How does a small protein grip a surface that mixes oily side chains with negatively charged ones? Covering the first is generally favorable, while stripping water from the second is costly. Our target, a TusA family sulfurtransferase from Thermoprotei, poses this problem to a 94-residue helical minibinder.

Target sequence: MKGHPNENLVISYKIDKVIDARGVMCPGPILMLTSTLTNMPQGSIIMVIARDPAFEEDLKSWSAYSGNEILDIKRSGEEIIAIIRKNR

Starting binder: SAESEVEFVLRLVKEWLKREGFDGGEIFHIYRLAVRLKRYLKTTDPKEREYLKEQVEYALKVLEEALSKSSSNEEFREEIRMILKALKRLFEKN

Modelled complex:
């Protein structure tokens, strides 16, 4: 019953910024994320779209060390879509 | 060995991350570079090795560029640059 046949992750969150990192090799997507978050208030929600397979591992490590929260990660084909909330 | 030297750097950088806090700074990215280099040195899979080589090369490039600029915390950044140079030498030898 958890399935969402027409689920759109953007609808579940009020996204403040979208970062398209699909052409960027790691650590680039995390660099883009941290640079963007520096200029945003606490509580801001960012969507990051990436393709590099290492992105999810880097993001999880980044979340653990930075204190910022991963709200959701989904894979869609070769794309990885992550929703992040700035906690610090 | 190269593996033991990378492991020492990895432990040092993890301690820095815990003490200094983090908001996307150079220390975290040096930590991830050390992790990638450790995997690169250990893997026997040619596809994984080539992938990791590309990741290490790119990370070295972007971190060297980011750290080449002056900043108000220059003494701290110089220590980070020294660690980056050490990781680069370990990568280039292997």
């Amino acid at each position: 019953m958890k399935g969402h046949p027409n689920e759109n992750l953007v609808i579940s969150y009020k996204i403040d910024k979208v970062i398209d990192a699909r052409g960027v090799m790691c650590p680039g997507p995390i660099l883009m994320l941290t640079s963007t978050l520096t200029n945003m208030p606490q509580g801001s929600i960012i969507m990051v779209i990436a393709r590099d397979p290492a992105f999810e591992e880097d993001l999880k490590s980044w979340s653990a060390y930075s204190g910022n929260e991963i709200l959701d990660i989904k894979r869609s084909g070769e794309e990885i879509i992550a929703i992040i909330r700035k906690n610090r | 060995s190269a593996e033991s030297e990378v492991e020492f750097v990895l432990r040092l950088v993890k301690e820095w991350l815990k003490r200094e806090g983090f908001d996307g700074g150079e220390i975290f990215h040096i930590y991830r570079l050390a992790v990638r280099l450790k995997r690169y040195l250990k893997t026997t899979d040619p596809k994984e090795r080539e992938y990791l080589k590309e990741q290490v090369e790119y990370a070295l490039k972007v971190l060297e560029e980011a750290l080449s600029k002056s900043s108000s915390n220059e003494e701290f950044r110089e220590e980070i640059r020294m660690i980056l140079k050490a990781l680069k030498r370990l990568f280039e030898k292997n």

All structures and binding outcomes here are computed, not measured. Each step mutates the working design, meaning the best binder so far, and is judged against it.

Binder Gln55, in helix 3, only grazes target Met25, Cys26, Asp52 and Ala54. Can Gln55 to Arg be regarded as beneficial for engaging the target?

Prediction: No, it is inconsequential, and Gln55 stays. Arginine lies against target Met25 and forms a salt bridge with Asp52, but contacts shift elsewhere along the helix, perhaps cancelling the gain.

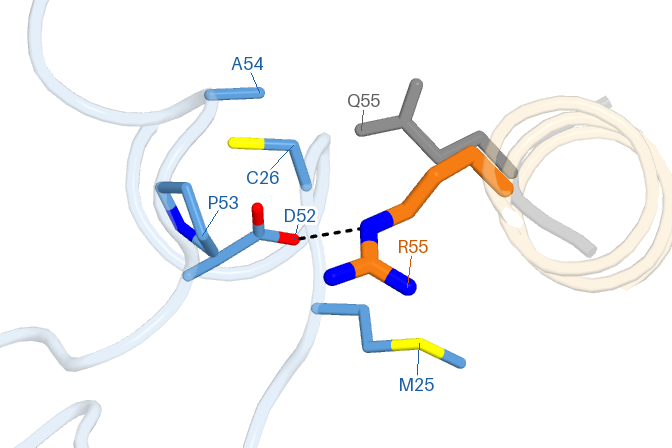
Gln55 to Arg, with the old side chain gray, the new one orange, and target residues, including Met25 and Asp52, blue. In every panel, a dashed line is a polar contact in that particular model; a bond that most other predictions lack is treated as absent in the text.

Further along helix 3, Val62 rests on target Leu31. Is the Val62 to Met variant a weaker or stronger partner?

Prediction: Weaker, it appears, with no reliable bound arrangement. Methionine may be too long for this spot, and valine remains.

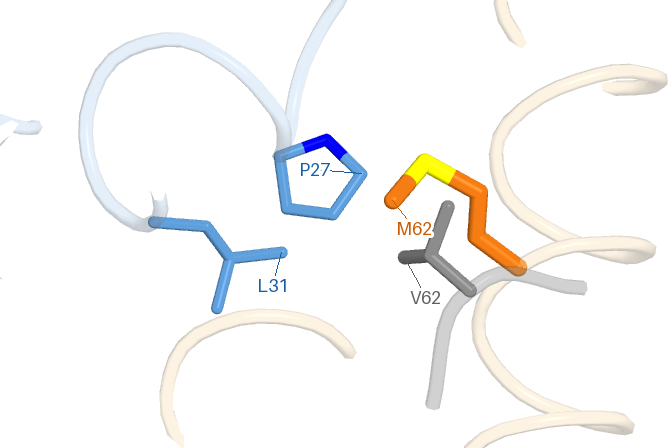
Val62 to Met beside target Pro27 and Leu31.

Binder Leu17, in helix 1, touches target Tyr65, while Ala59, in helix 3, meets target Pro27. Which word fits binding after Leu17 to Glu plus Ala59 to Leu: stronger or weaker?

Prediction: Weaker, and both are dropped. The binder's placement becomes uncertain. Either a charge against the aromatic ring or crowding at the proline could be responsible.

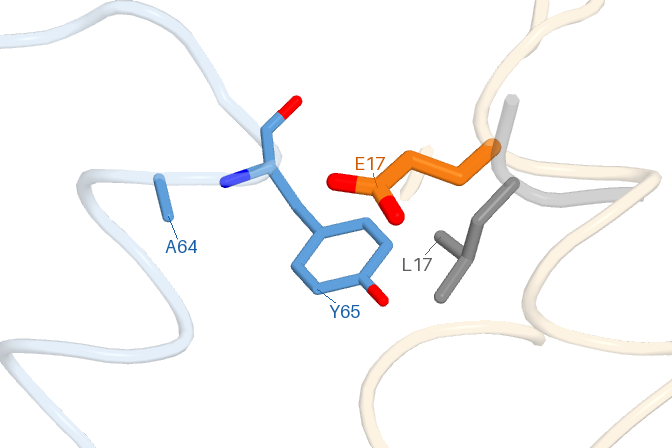
Leu17 to Glu, overlaid on the earlier pose, near target Ala64 and Tyr65.

In helix 2, binder His29 lies against target Ile30 and Leu31. Does His29 to Leu benefit binding?

Prediction: Yes, greatly, and it enters the working design. Leucine contacts target Pro27 and Leu31, and probably suits this oily patch better than the polar histidine ring does.

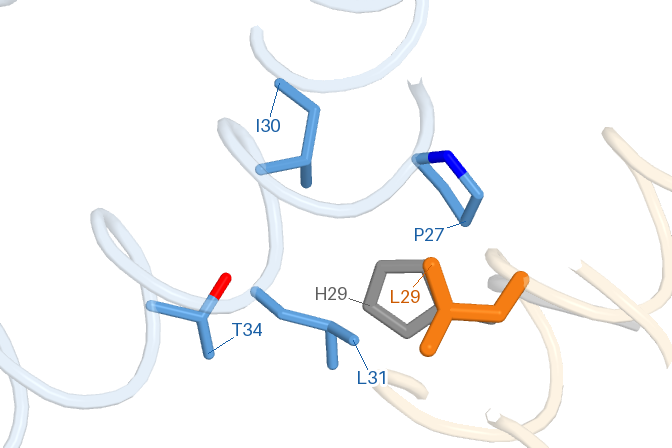
His29 to Leu among target Pro27, Ile30, Leu31 and Thr34.

Arg36, on the same helix, forms a salt bridge with target Asp58. Does Arg36 to Val make a weaker or stronger partner?

Prediction: Apparently neither, so arginine stays. Valine touches target Pro27, possibly offsetting the lost charge pair, although the binder also sits differently.

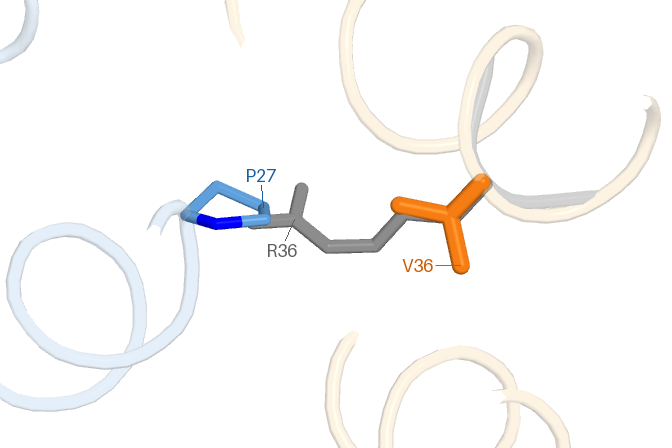
Arg36 to Val near target Pro27, with the old binder overlaid on the new pose.

Binder loop residue Gly21 brushes target Tyr65, and Arg39, in helix 2, pairs with target Glu57. Pick the word for binding with Gly21 to Asp and Arg39 to Phe: stronger or weaker?

Prediction: Much weaker, with no dependable pose, so neither is kept. Losing the salt bridge or the loop's flexible glycine might explain it.

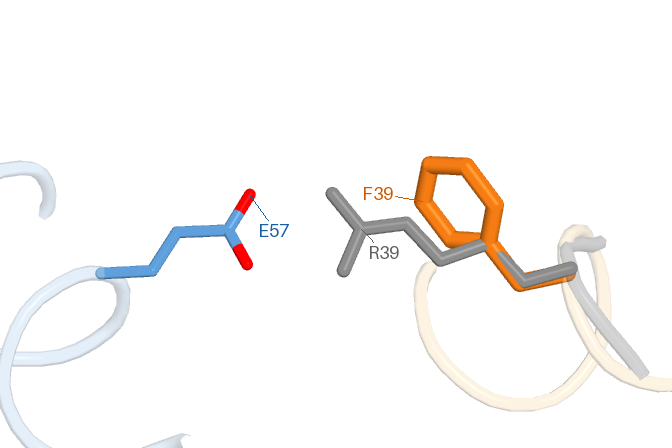
Arg39 to Phe, overlaid on the earlier pose, beside target Glu57.

Binder Phe28, in helix 2, nestles among target Ile30, Ser61, Trp62 and Tyr65. Can Phe28 to Tyr be considered beneficial?

Prediction: No, it is highly detrimental and is discarded. No convincing complex emerges, perhaps because the added hydroxyl lacks room or a hydrogen-bond partner.

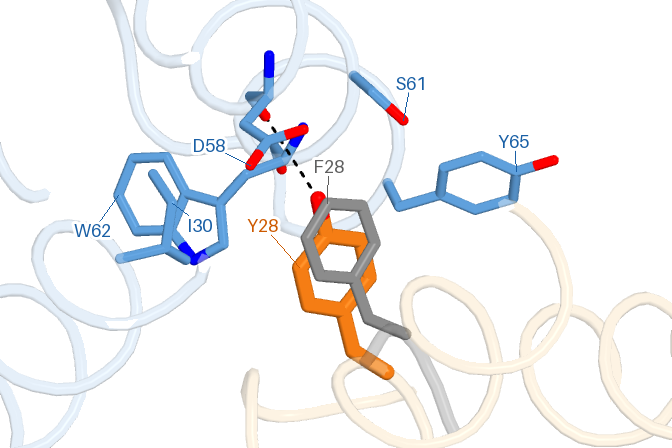
Phe28 to Tyr among target Ile30, Ser61, Trp62 and Tyr65.

One turn along, Arg32 forms salt bridges with target Glu57 and Asp58 and leans on Ser61. Is the Arg32 to Thr variant a weaker or stronger partner?

Prediction: Weaker, it appears, and it is set aside. Threonine scarcely reaches target Pro27 and Asp58, so it probably offers too little in exchange for the salt bridges.

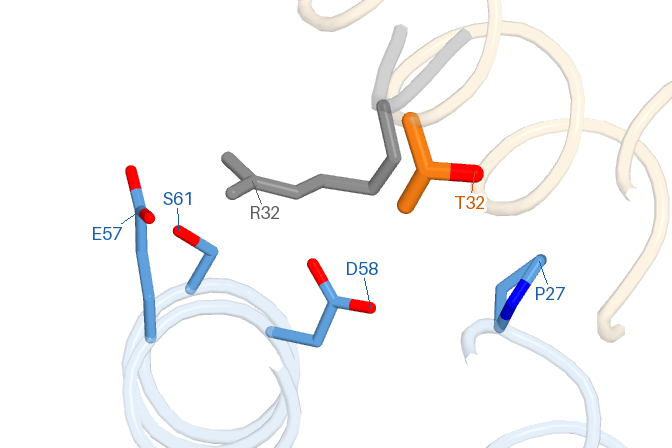
Arg32 to Thr near target Pro27, Glu57, Asp58 and Ser61.

Binder Tyr58, in helix 3, covers the target loop at Met25, Cys26 and Pro27. Which describes binding after Tyr58 to Asn: stronger or weaker?

Prediction: Stronger, and the mutation is kept. Asparagine still touches target Met25 and hydrogen-bonds to the backbone of Met25 and Cys26. Its small amide seems to satisfy the loop's exposed polar groups.

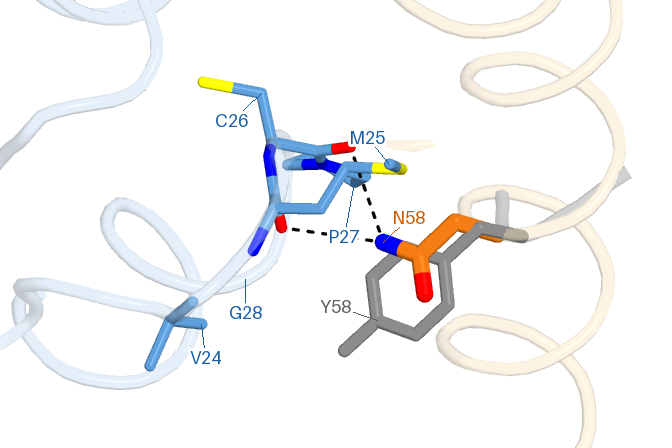
Tyr58 to Asn alongside target Met25, Cys26 and Pro27.

Binder Arg36 still pairs with target Asp58. Is Arg36 to Tyr beneficial for engagement?

Prediction: No, it is very detrimental here, and arginine is retained. The binder finds no trustworthy placement, suggesting that these surroundings accommodate a rigid ring poorly.

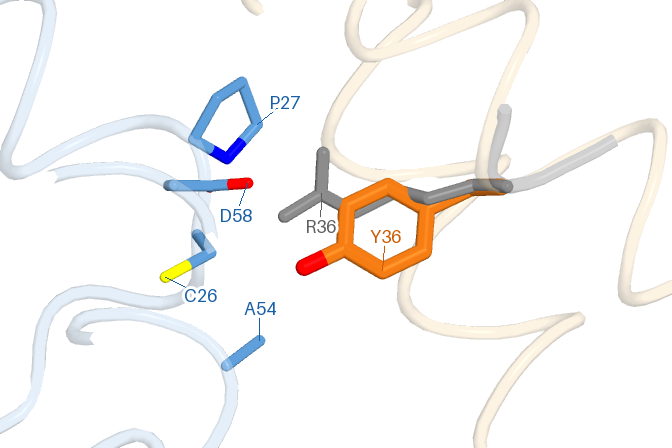
Arg36 to Tyr, overlaid on the earlier pose, near target Cys26, Pro27 and Asp58.

In the working design, loop residue Phe22 only skims target Tyr65 and Ser66. Does Phe22 to Leu give a weaker or stronger partner?

Prediction: Apparently neither, and phenylalanine stays. Leucine settles against target Ser66, so either hydrophobic side chain seems adequate.

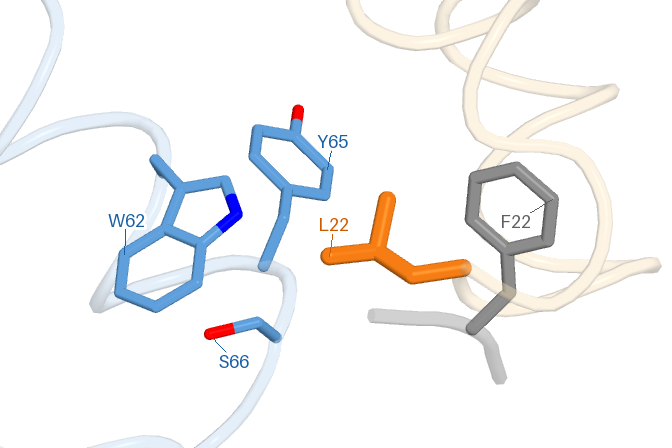
Phe22 to Leu near target Trp62, Tyr65 and Ser66.

Its loop neighbor Asp23 has no lasting target contact, while binder Arg32 pairs with target Glu57 and Asp58. Choose the word for binding with Asp23 to Gln and Arg32 to Asn: stronger or weaker?

Prediction: Far weaker, with no clear pose, and both are rejected. A short polar residue at position 32 may again fall short, but the loop mutation could contribute.

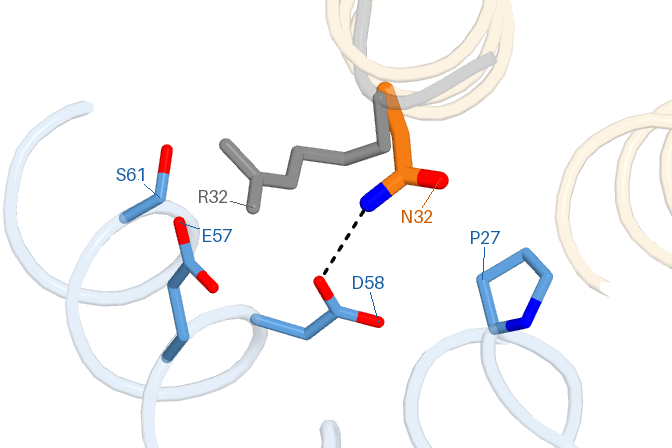
Arg32 to Asn near target Pro27, Glu57, Asp58 and Ser61.

Return to binder Phe28, lodged against target Ile30, Ser61, Trp62 and Tyr65. Does Phe28 to Ile help engagement?

Prediction: No, it is detrimental, so the ring stays. Isoleucine holds the other contacts but misses target Ile30, and binder Tyr31 loses target Tyr65. Shape and reach apparently matter alongside oiliness.

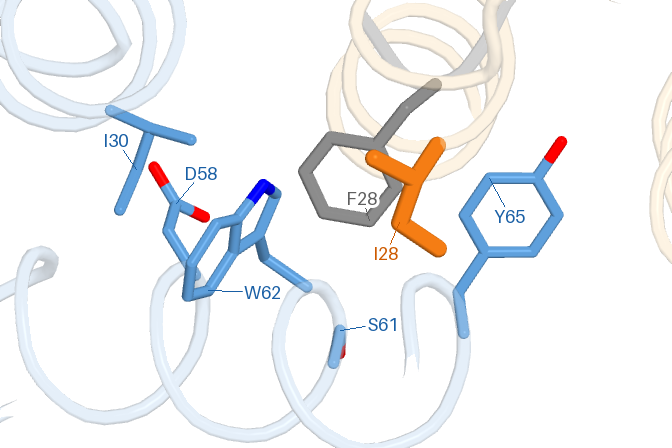
Phe28 to Ile among target Ile30, Ser61, Trp62 and Tyr65.

Binder Arg32 continues to bridge target Glu57 and Asp58. Is the Arg32 to Leu variant a weaker or stronger partner?

Prediction: Stronger, it appears, and leucine joins the working design. It fits against target Pro27, Ile30 and Asp58. Unlike threonine or asparagine, it probably buries enough nonpolar surface to outweigh the salt bridges.

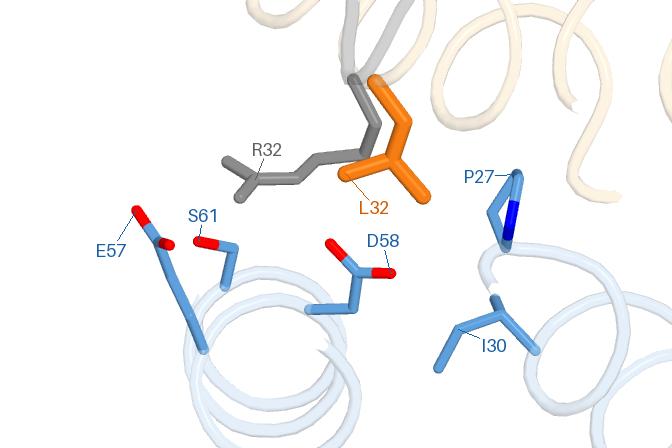
Arg32 to Leu near target Pro27, Ile30, Glu57 and Asp58.

Binder Arg36 now touches target Pro27 as well as Asp58, and binder Gln55 grazes target Asp52 and Ala54. With Arg36 to Tyr and Gln55 to Arg together, is binding stronger or weaker?

Prediction: Stronger, and both are carried forward. Tyrosine lies against target Cys26, Pro27 and Asp58, hydrogen-bonding to the last. Arginine contacts target Met25 and forms a salt bridge with Asp52. Neither helped alone earlier, so they may cooperate, or binder Leu32 may have made room for the ring.

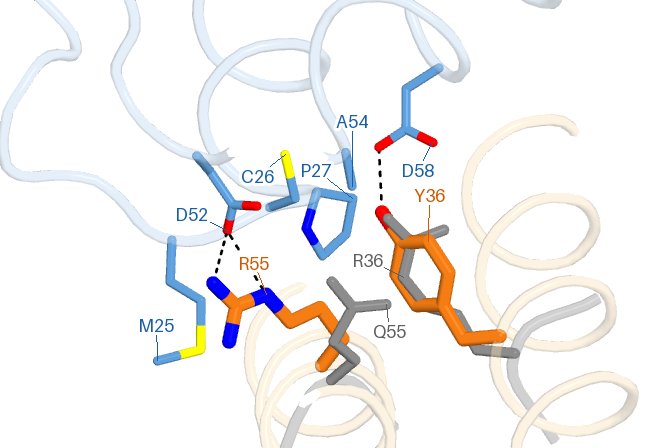
Arg36 to Tyr and Gln55 to Arg near target Met25, Pro27, Asp52 and Asp58.

Binder Leu29 rests on target Pro27, and binder Arg39 pairs with target Glu57. Can Leu29 to Thr with Arg39 to Gln be regarded as beneficial?

Prediction: No, the pair is detrimental and is dropped. Threonine touches target Leu31 instead, glutamine makes no stable contact, and helix 3 loses some packing. Reduced oily contact, the missing salt bridge, or both could be the cause.

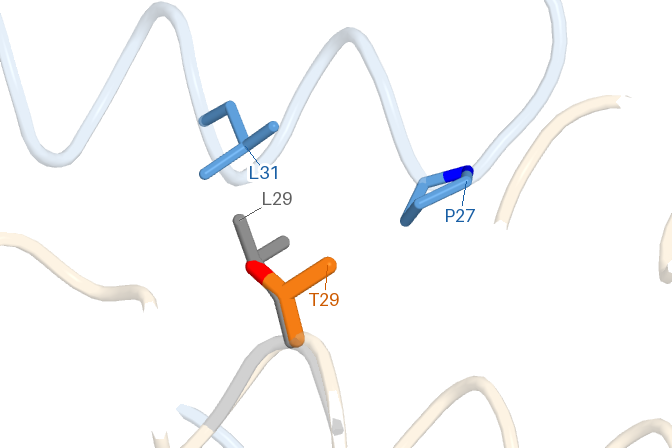
Leu29 to Thr beside target Pro27 and Leu31.

The best design overall combines His29 to Leu, Arg32 to Leu, Arg36 to Tyr, Gln55 to Arg and Tyr58 to Asn. It is predicted to bind far better than the start, with a confidently modelled interface.

Final binder: SAESEVEFVLRLVKEWLKREGFDGGEIFLIYLLAVYLKRYLKTTDPKEREYLKERVENALKVLEEALSKSSSNEEFREEIRMILKALKRLFEKN

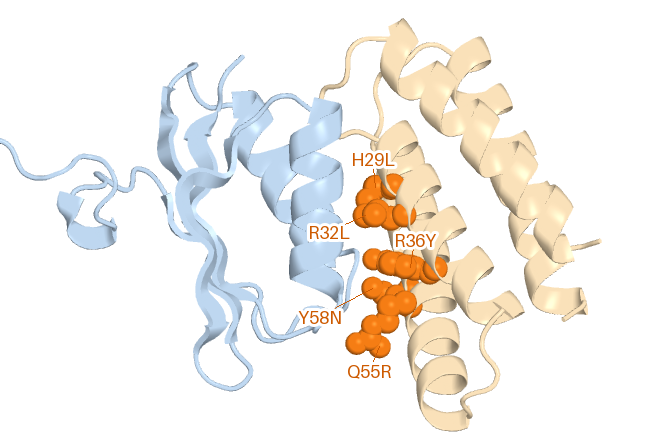
The final complex, with the target pale blue, the binder pale orange and the mutated side chains as orange spheres.

For this target, the predictions favor a hydrophobic center on binder helix 2: phenylalanine at 28 against target Ile30, Trp62 and Tyr65, and leucines at 29 and 32 over target Pro27. Around it they favor matched polar groups, with binder Asn58 on the target loop's backbone and probably Arg39 on target Glu57. Binder Tyr36 and Arg55, facing target Asp58 and Asp52, gave a predicted gain only together and with Leu32 present.

They disfavor tyrosine or isoleucine at binder position 28, short polar residues at 32 and methionine at 62. The mutations at 17, 21, 39 and 59 also warrant caution, though each was tried only as part of a pair.